# Swapping residues in a minibinder against a bacterial PIN-like domain-containing protein

The target was a bacterial PIN-like domain-containing protein.

Target sequence: MRTNYVLIDFENVQPERLAVLAKDHFKILVFVGANQSKLVFDTVSVIQQLGDKAQYIKIAGSGPNALDFHIAFYIGQLAASDPTGFFHIISKDKGFDPLIQHLKDKKIFAARTEQVVREFR

Starting binder sequence: MSFQEEIIEYMFEMADQMPEGEEEARKVAEDLRKDVREGGLSAEEMLEEVKEYMESAKDLLKEKPQLKYMYSIVVLFLEQEIERRKQ

Structure prediction before any mutation:
């Protein structure tokens, strides 16, 4: 069975869409910026309900590219330990598309999806 | 913080989390930081320095795939930024 990894910025979490992954075999990485000053209780609640399927990744640094660097790093680390994993970057930012192509060239299964969907592969 | 400083910060952060190659990654990041501080280092100059290092260290990088991966990501992000600045 292929693990589906969902990589998403805390500020982009839509709680109702993320909650549907609780019933599937997913691992969710929620990236939290160094300057995150806003708590959205519905978001924190759904991440807590996901239990050991979800984890927070604290982003070190505060530059505009810090998220991209951390996403790239964690995908590489996870792909080394799980070569058949599939990595979903949840973002409307097409700036991730060169990273997706780079990962595909390295035989790492990856895609950018604008929203969390129930029917990931 | 400049884009080049962000790259350097990324390299230090990743080095701290590598099971192997962390010492080499830190040394390269320190050399780049010195260059930025002493006279500035353009994104193009940084890209060439990283590529020169990767070529000179290619036998080491074959043995340390996480270090090689990190440098490939650094190259990708530098290339993307250079191209973005042309637009």
């Amino acid at each position: 069975m292929r693990t589906n990894y969902v990589l998403i910025d805390f500020e982009n979490v839509q709680p109702e869409r993320l909650a549907v992954l609780a019933k599937d075999h997913f691992k969710i990485l929620v990236f939290v910026g160094a300057n995150q000053s806003k708590l959205v209780f519905d978001t924190v609640s759904v991440i807590q309900q996901l239990g050991d399927k979800a984890q927070y990744i604290k982003i070190a640094g505060s530059g505009p590219n810090a998220l991209d660097f951390h996403i790239a790093f964690y995908i590489g680390q996870l792909a080394a330990s799980d070569p058949t994993g599939f990595f979903h970057i949840i973002s409307k930012d097409k700036g991730f598309d060169p990273l997706i192509q780079h990962l595909k060239d390295k035989k790492i299964f990856a895609a950018r999806t604008e929203q969390v969907v129930r029917e990931f592969r | 913080m400049s884009f080049q400083e962000e790259i350097i910060e990324y390299m230090f952060e990743m080095a701290d989390q590598m099971p192997e190659g962390e010492e080499e990654a830190r040394k390269v990041a320190e050399d780049l930081r010195k260059d930025v501080r002493e006279g500035g280092l353009s994104a193009e100059e940084m890209l060439e320095e990283v590529k020169e290092y990767m070529e000179s260290a290619k036998d080491l990088l074959k043995e340390k795939p996480q270090l090689k991966y990190m440098y490939s990501i650094v190259v990708l992000f530098l290339e993307q930024e250079i191209e973005r600045r042309k637009q």

Every structure and every effect on binding described here came from computation, not from an experiment.

## F77L

With F77L, the binder was predicted to bind the target far worse. In the starting design, F77 on binder helix 4 lay against target D68 and F69. Leucine is also hydrophobic, but it is smaller and probably could not replace the broad face of the ring. The variant could not be placed reliably on the target, so the starting design remained the parent sequence.

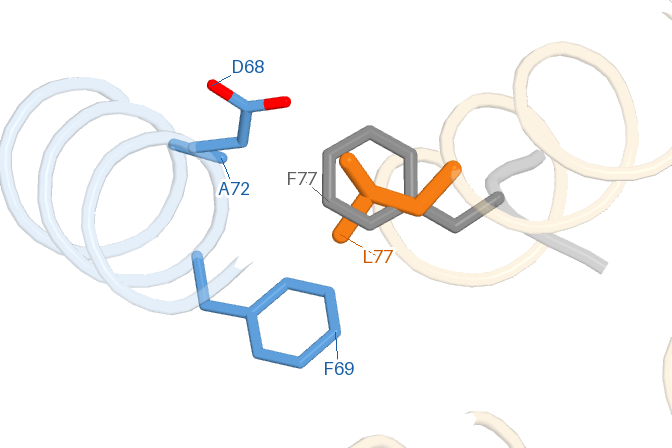
F77L beside target D68, F69 and A72, with the old side chain in gray, the new one in orange and target residues in blue. These views use one predicted model apiece and draw its polar contacts as dashes; the description keeps to bonds found in a majority of the models.

## E6R/Q66N/Q80K

Upon E6R/Q66N/Q80K, the complex was expected to form less readily. Binder E6, on helix 1, had touched target G63 and hydrogen-bonded to target N65. On helix 4, binder Q66 had grazed target A80, and binder Q80 had rested on target P98. Arginine may have disrupted the hydrogen bond, but with no dependable model of the complex and three swaps at once, the cause stayed open. None was kept.

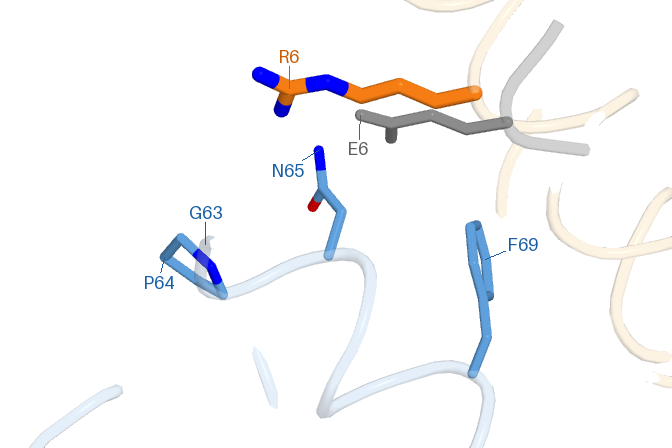
E6R with target G63, P64, N65 and F69.

## S72D

The predicted effect of S72D was much stronger binding. Serine at this helix 4 position had hydrogen-bonded to target H102. Aspartate lay against target H102 and K106 and formed a salt bridge with the lysine, a pairing of opposite charges that plausibly drove the gain. Elsewhere, binder Q17 gained a backbone hydrogen bond with target Q77, and binder K68 came near the like charge of target K106. This variant became the parent sequence.

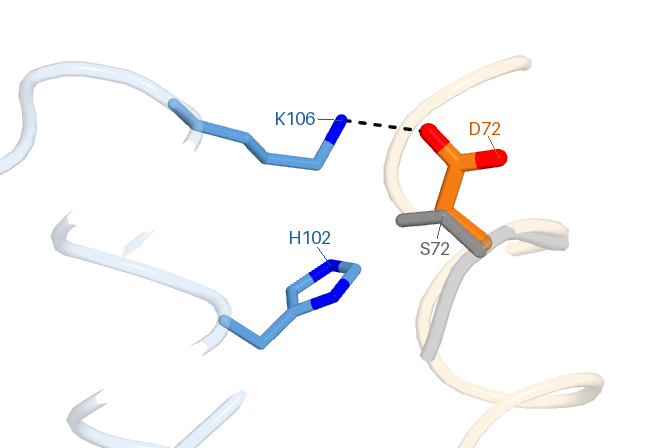
S72D with target H102 and K106.

## F77K

As a variant of the new parent sequence, F77K was computed to be a far weaker binder. The lysine still touched target F69 and made a salt bridge with target D68. However, binder D72 no longer packed against target K106, and binder Q17 lost its bond with target Q77. A new charge pair apparently could not make up for the aromatic ring, and F77 stayed.

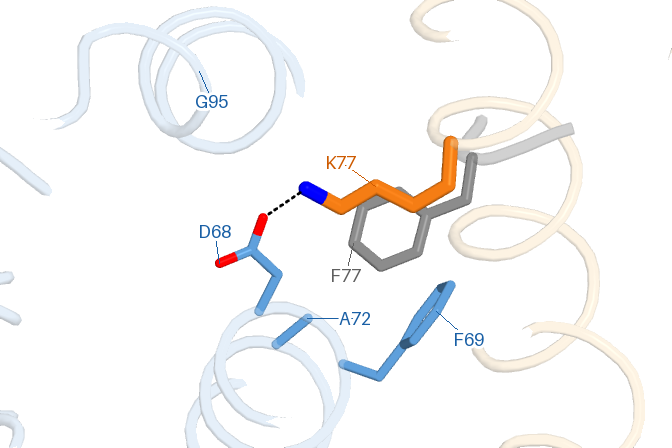
F77K with target D68, F69, A72 and G95.

## Q17F

When Q17F was made, the modelled binder bound far worse. Binder Q17, on helix 1, had leaned on target F73, with a hydrogen bond to target Y74 and the backbone bond with target Q77. Phenylalanine kept only the F73 contact, while binder F77 picked up target A72. The missing polar bonds or the bulk of the ring may have been responsible. The swap was dropped.

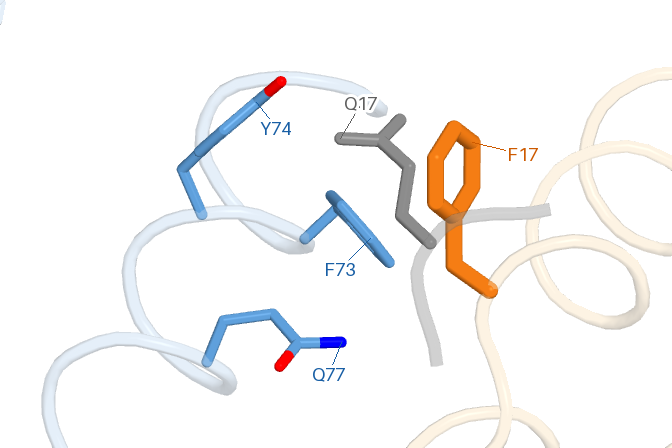
Q17F with target F73, Y74 and Q77.

## E6D/K68E/Y69F

Upon E6D/K68E/Y69F, the complex was predicted to form much less readily. Binder E6 had lain along target G63, P64 and N65, hydrogen-bonding to both the backbone and side chain of N65. Aspartate, one carbon shorter, hardly reached them. On helix 4, K68E removed the positive charge near target K106 but made no lasting contact of its own. Y69F preserved packing against target G76, L103 and K106 but lost target A72, including the hydrogen bond to its backbone.

Lost hydrogen bonds at binder position 6, position 69 or both could explain the result. The parent sequence was unchanged.

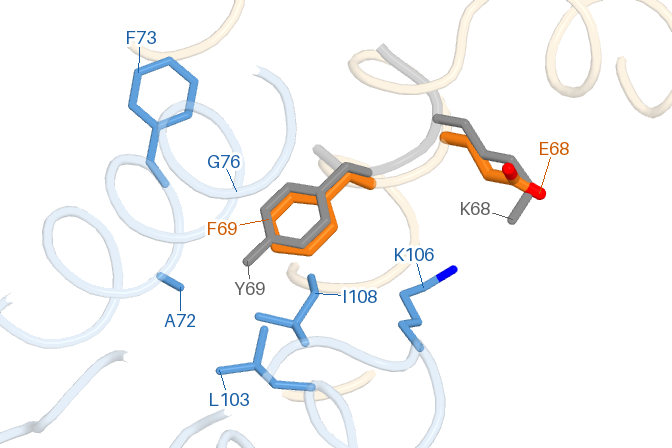
Y69F and K68E with target A72, F73, G76, L103 and K106.

## Q17Y

The expected effect of Q17Y was much weaker binding. Like phenylalanine, tyrosine touched target F73 without bonding to target Y74 or Q77, and binder F77 again reached target A72. The added hydroxyl rescued neither bond, which suggested that a large, rigid ring fitted this site poorly even with a polar tip. Glutamine was retained.

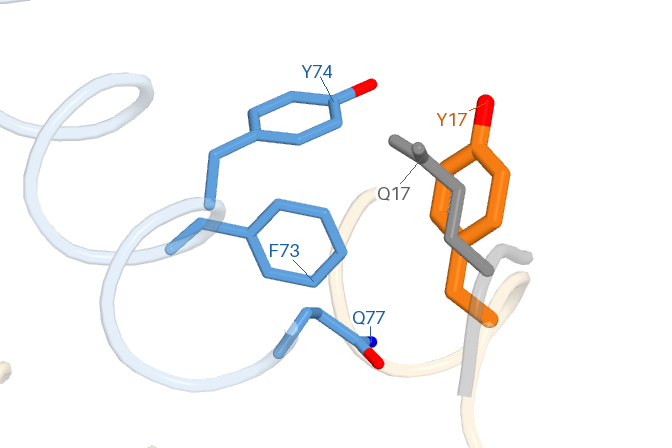
Q17Y with target F73, Y74 and Q77.

## Q66E

Relative to the parent sequence, Q66E was a far weaker binder in the prediction, and it was discarded. Binder Q66 had only brushed target G76, Q77 and A80, and glutamate brushed A80 alone. Elsewhere, binder F3 gained contact with target F69, as did binder F77 with target A72. These contacts did not explain so large a loss.

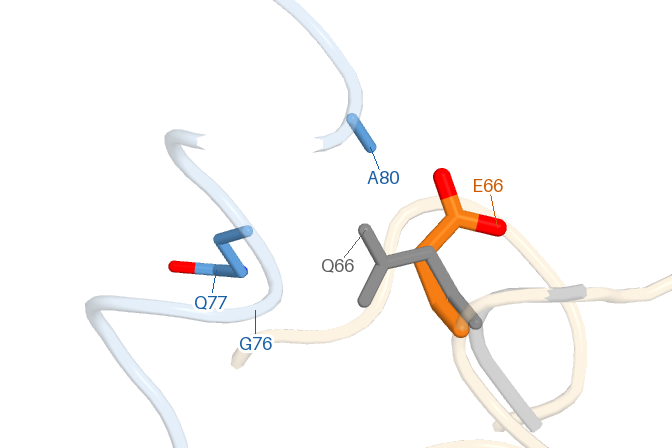
Q66E with target G76, Q77 and A80.

## Y10L/Q17E/F77A

With Y10L/Q17E/F77A, the binder was computed to bind far worse. On helix 1, leucine kept the contact of binder Y10 with target F69 and added target A66. Binder E17 stayed on target F73 but lacked the bonds with target Y74 and Q77, and binder A77 reached target F69 but no longer D68. Binder Y69 and D72 also stopped packing against target K106. The result agreed with the earlier losses at binder positions 17 and 77, though it could not be assigned to one swap. All three were set aside.

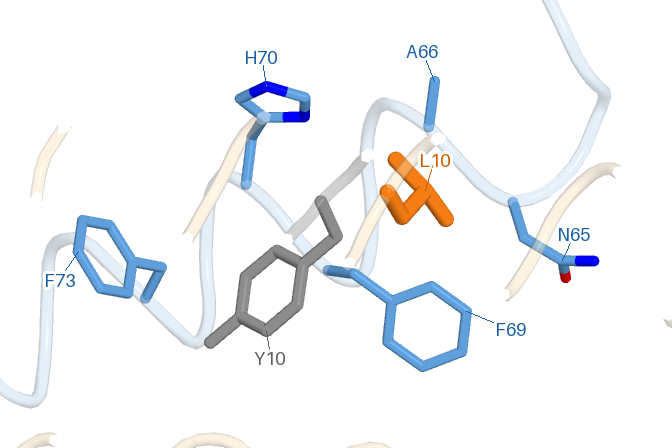
Y10L with target N65, A66, F69, H70 and F73.

## M14Q/Q17E/L76E

Upon M14Q/Q17E/L76E, the complex was expected to form far less readily, and no trustworthy bound arrangement emerged. In the parent sequence, M14 and Q17 on helix 1 had both touched target F73, while L76 on helix 4 had covered target L99 and H102. Burying a charge against a leucine is usually costly, so L76E was a plausible cause, but it was not tested alone. The variant was not carried forward.

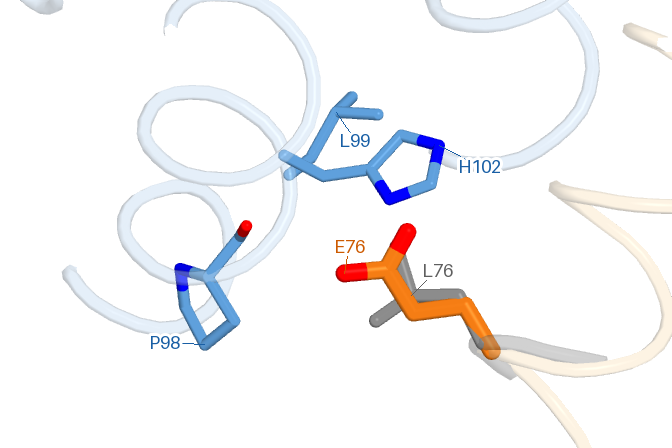
L76E, laid onto the pose of the parent sequence, with target P98, L99 and H102.

## E6T

The computed effect of E6T was much weaker binding. Threonine settled against target A66 and F69, giving up the packing along target G63, P64 and N65 and the hydrogen bonds to N65. Together with the earlier aspartate variant, this suggested that the site depended on both the reach of glutamate and its ability to accept hydrogen bonds. Binder E6 stayed.

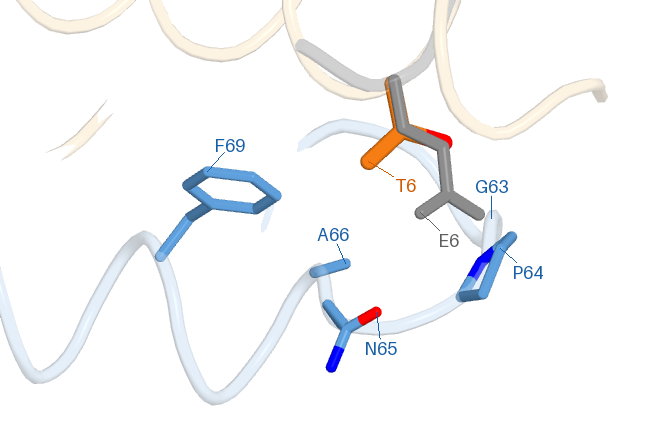
E6T with target G63, P64, N65, A66 and F69.

## F3Q/Q66T/F77N

As a variant of the parent sequence, F3Q/Q66T/F77N was predicted to be a much weaker binder. Binder F3, on helix 1, had rested against target N65, and binder Q66 had made only glancing contacts. The variant's position on the target was too uncertain to read new contacts. Removing the ring of binder F77 from target D68 and F69 was a likely contributor, given the single swaps there. Nothing was kept.

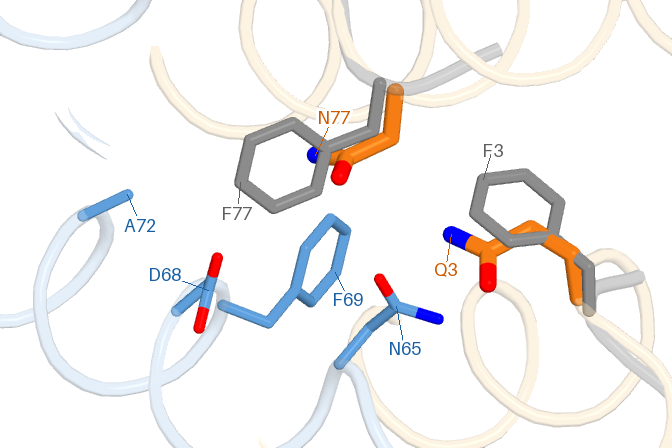
F77N and F3Q, laid onto the pose of the parent sequence, with target N65, D68, F69 and A72.

## E13Q

Once E13Q was made, the binder was expected to bind far worse. Binder E13, on helix 1, had touched target A60 and H70 and hydrogen-bonded to the histidine. Glutamine kept only A60, although binder F77 gained target A72. Because the two side chains are nearly the same size, the loss pointed to the negative carboxylate as the better partner for target H70. The swap was rejected.

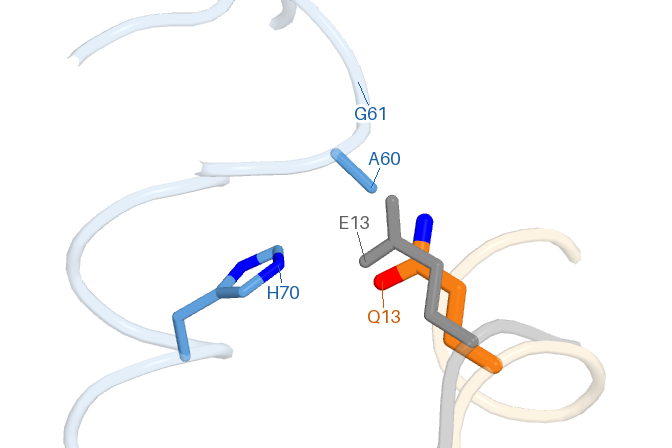
E13Q with target A60, G61 and H70.

## Y10M

Upon Y10M, the modelled complex formed more readily. Tyrosine at binder position 10 had packed against target F69, whereas methionine reached both target F69 and H70. Its flexible, nonpolar side chain may have followed the surface of the target helix more closely than a rigid ring could. Y10M joined S72D in the parent sequence.

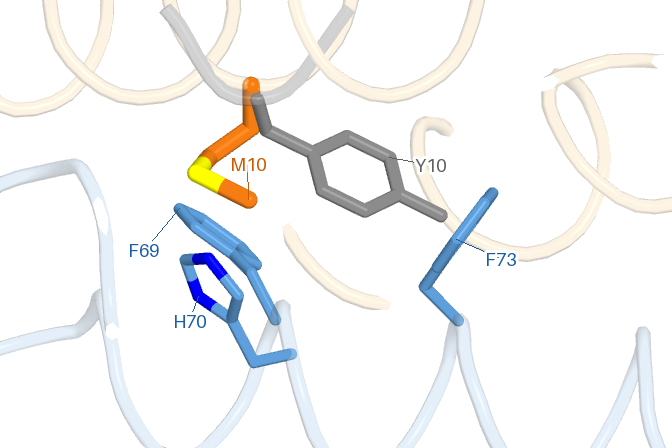
Y10M with target F69, H70 and F73.

## E13K

The predicted effect of E13K was much weaker binding. Lysine kept target A60 but lost target H70, and binder E6 ceased to pack against target N65. Neutralizing and reversing the charge had now both broken the histidine contact, strengthening the inference that binder position 13 favored an acid. Glutamate was retained.

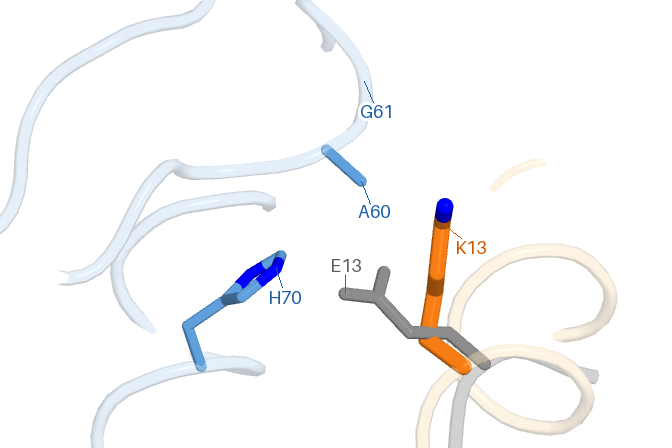
E13K with target A60, G61 and H70.

## F3L/M14Q/D35S

Compared with the parent sequence, F3L/M14Q/D35S was computed to be a stronger binder. Binder L3 touched target F69, where phenylalanine had touched target N65. Binder Q14 stayed on target F73 as methionine had, and position 35, on binder helix 2, had no persistent target contact before or after.

Binder Y69, M70 and I73 all gained packing against target F73, while binder Q17 lost that contact and its hydrogen bond to target Y74. Closer packing around the target's aromatic rings may have outweighed those losses, although no single swap could be credited. The Y74 bond was evidently dispensable in this setting. All three swaps entered the parent sequence.

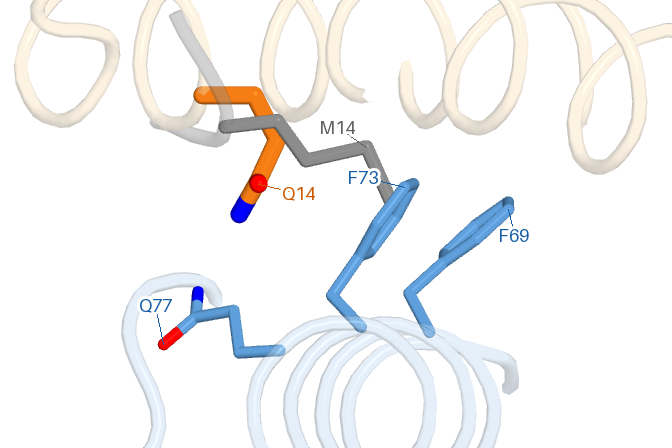
M14Q with target F69, F73 and Q77.

## I7M

With I7M, the binder was predicted to bind far worse. Binder I7, on helix 1, had sat against target F69, and the variant gave no reliable bound structure. Both residues are hydrophobic, so the compact, branched shape of isoleucine may have been what mattered. The swap was dropped.

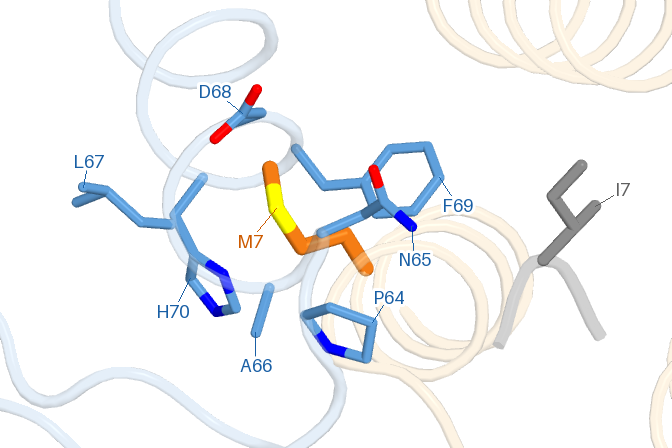
I7M, laid onto the pose of the parent sequence, with target residues P64 through H70.

## The final design

The best design was F3L/Y10M/M14Q/D35S/S72D. It was predicted to bind far better than the starting design, and its interface was modelled with confidence.

Final binder sequence: MSLQEEIIEMMFEQADQMPEGEEEARKVAEDLRKSVREGGLSAEEMLEEVKEYMESAKDLLKEKPQLKYMYDIVVLFLEQEIERRKQ

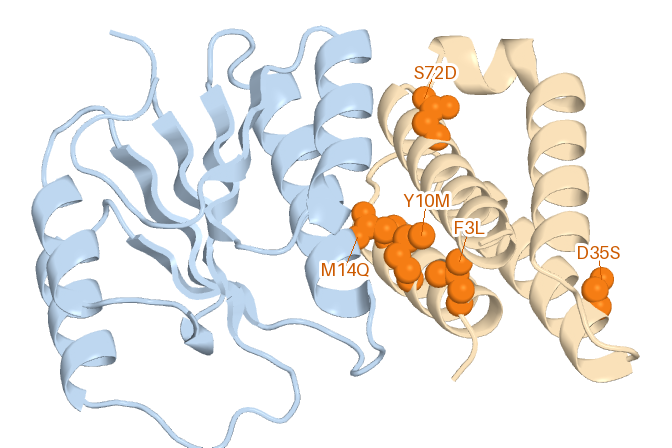
The whole final complex, with the target in pale blue, the binder in pale orange and the side chains that differ from the start as orange spheres.

## What the predictions favored against this target

The predictions favored close, mostly nonpolar packing around target F69 and F73, supplied by binder helices 1 and 4. Binder L3, I7, M10, I73 and F77 surrounded target F69, while binder M10, Q14, Y69, M70 and I73 met target F73. Shape appeared to matter as well as hydrophobicity: methionine was preferred to tyrosine at binder position 10, isoleucine to methionine at 7, and phenylalanine to leucine or lysine at 77. Nearby, binder L76 covered target P98, L99 and H102.

Around this patch, the predictions favored acidic side chains with specific partners: binder E6 for target N65, binder E13 for target H70, and binder D72 for target K106. Binder Y69 added a hydrogen bond to the backbone of target A72, though it, like L76, was only swapped in combination.

The changes to avoid, by these predictions, were removing the ring at binder position 77, shortening the glutamate at 6, neutralizing or reversing the charge at 13, and placing an aromatic ring at 17. Added charge was no general remedy, since both glutamate at binder position 66 and a salt-bridging lysine at 77 greatly weakened predicted binding.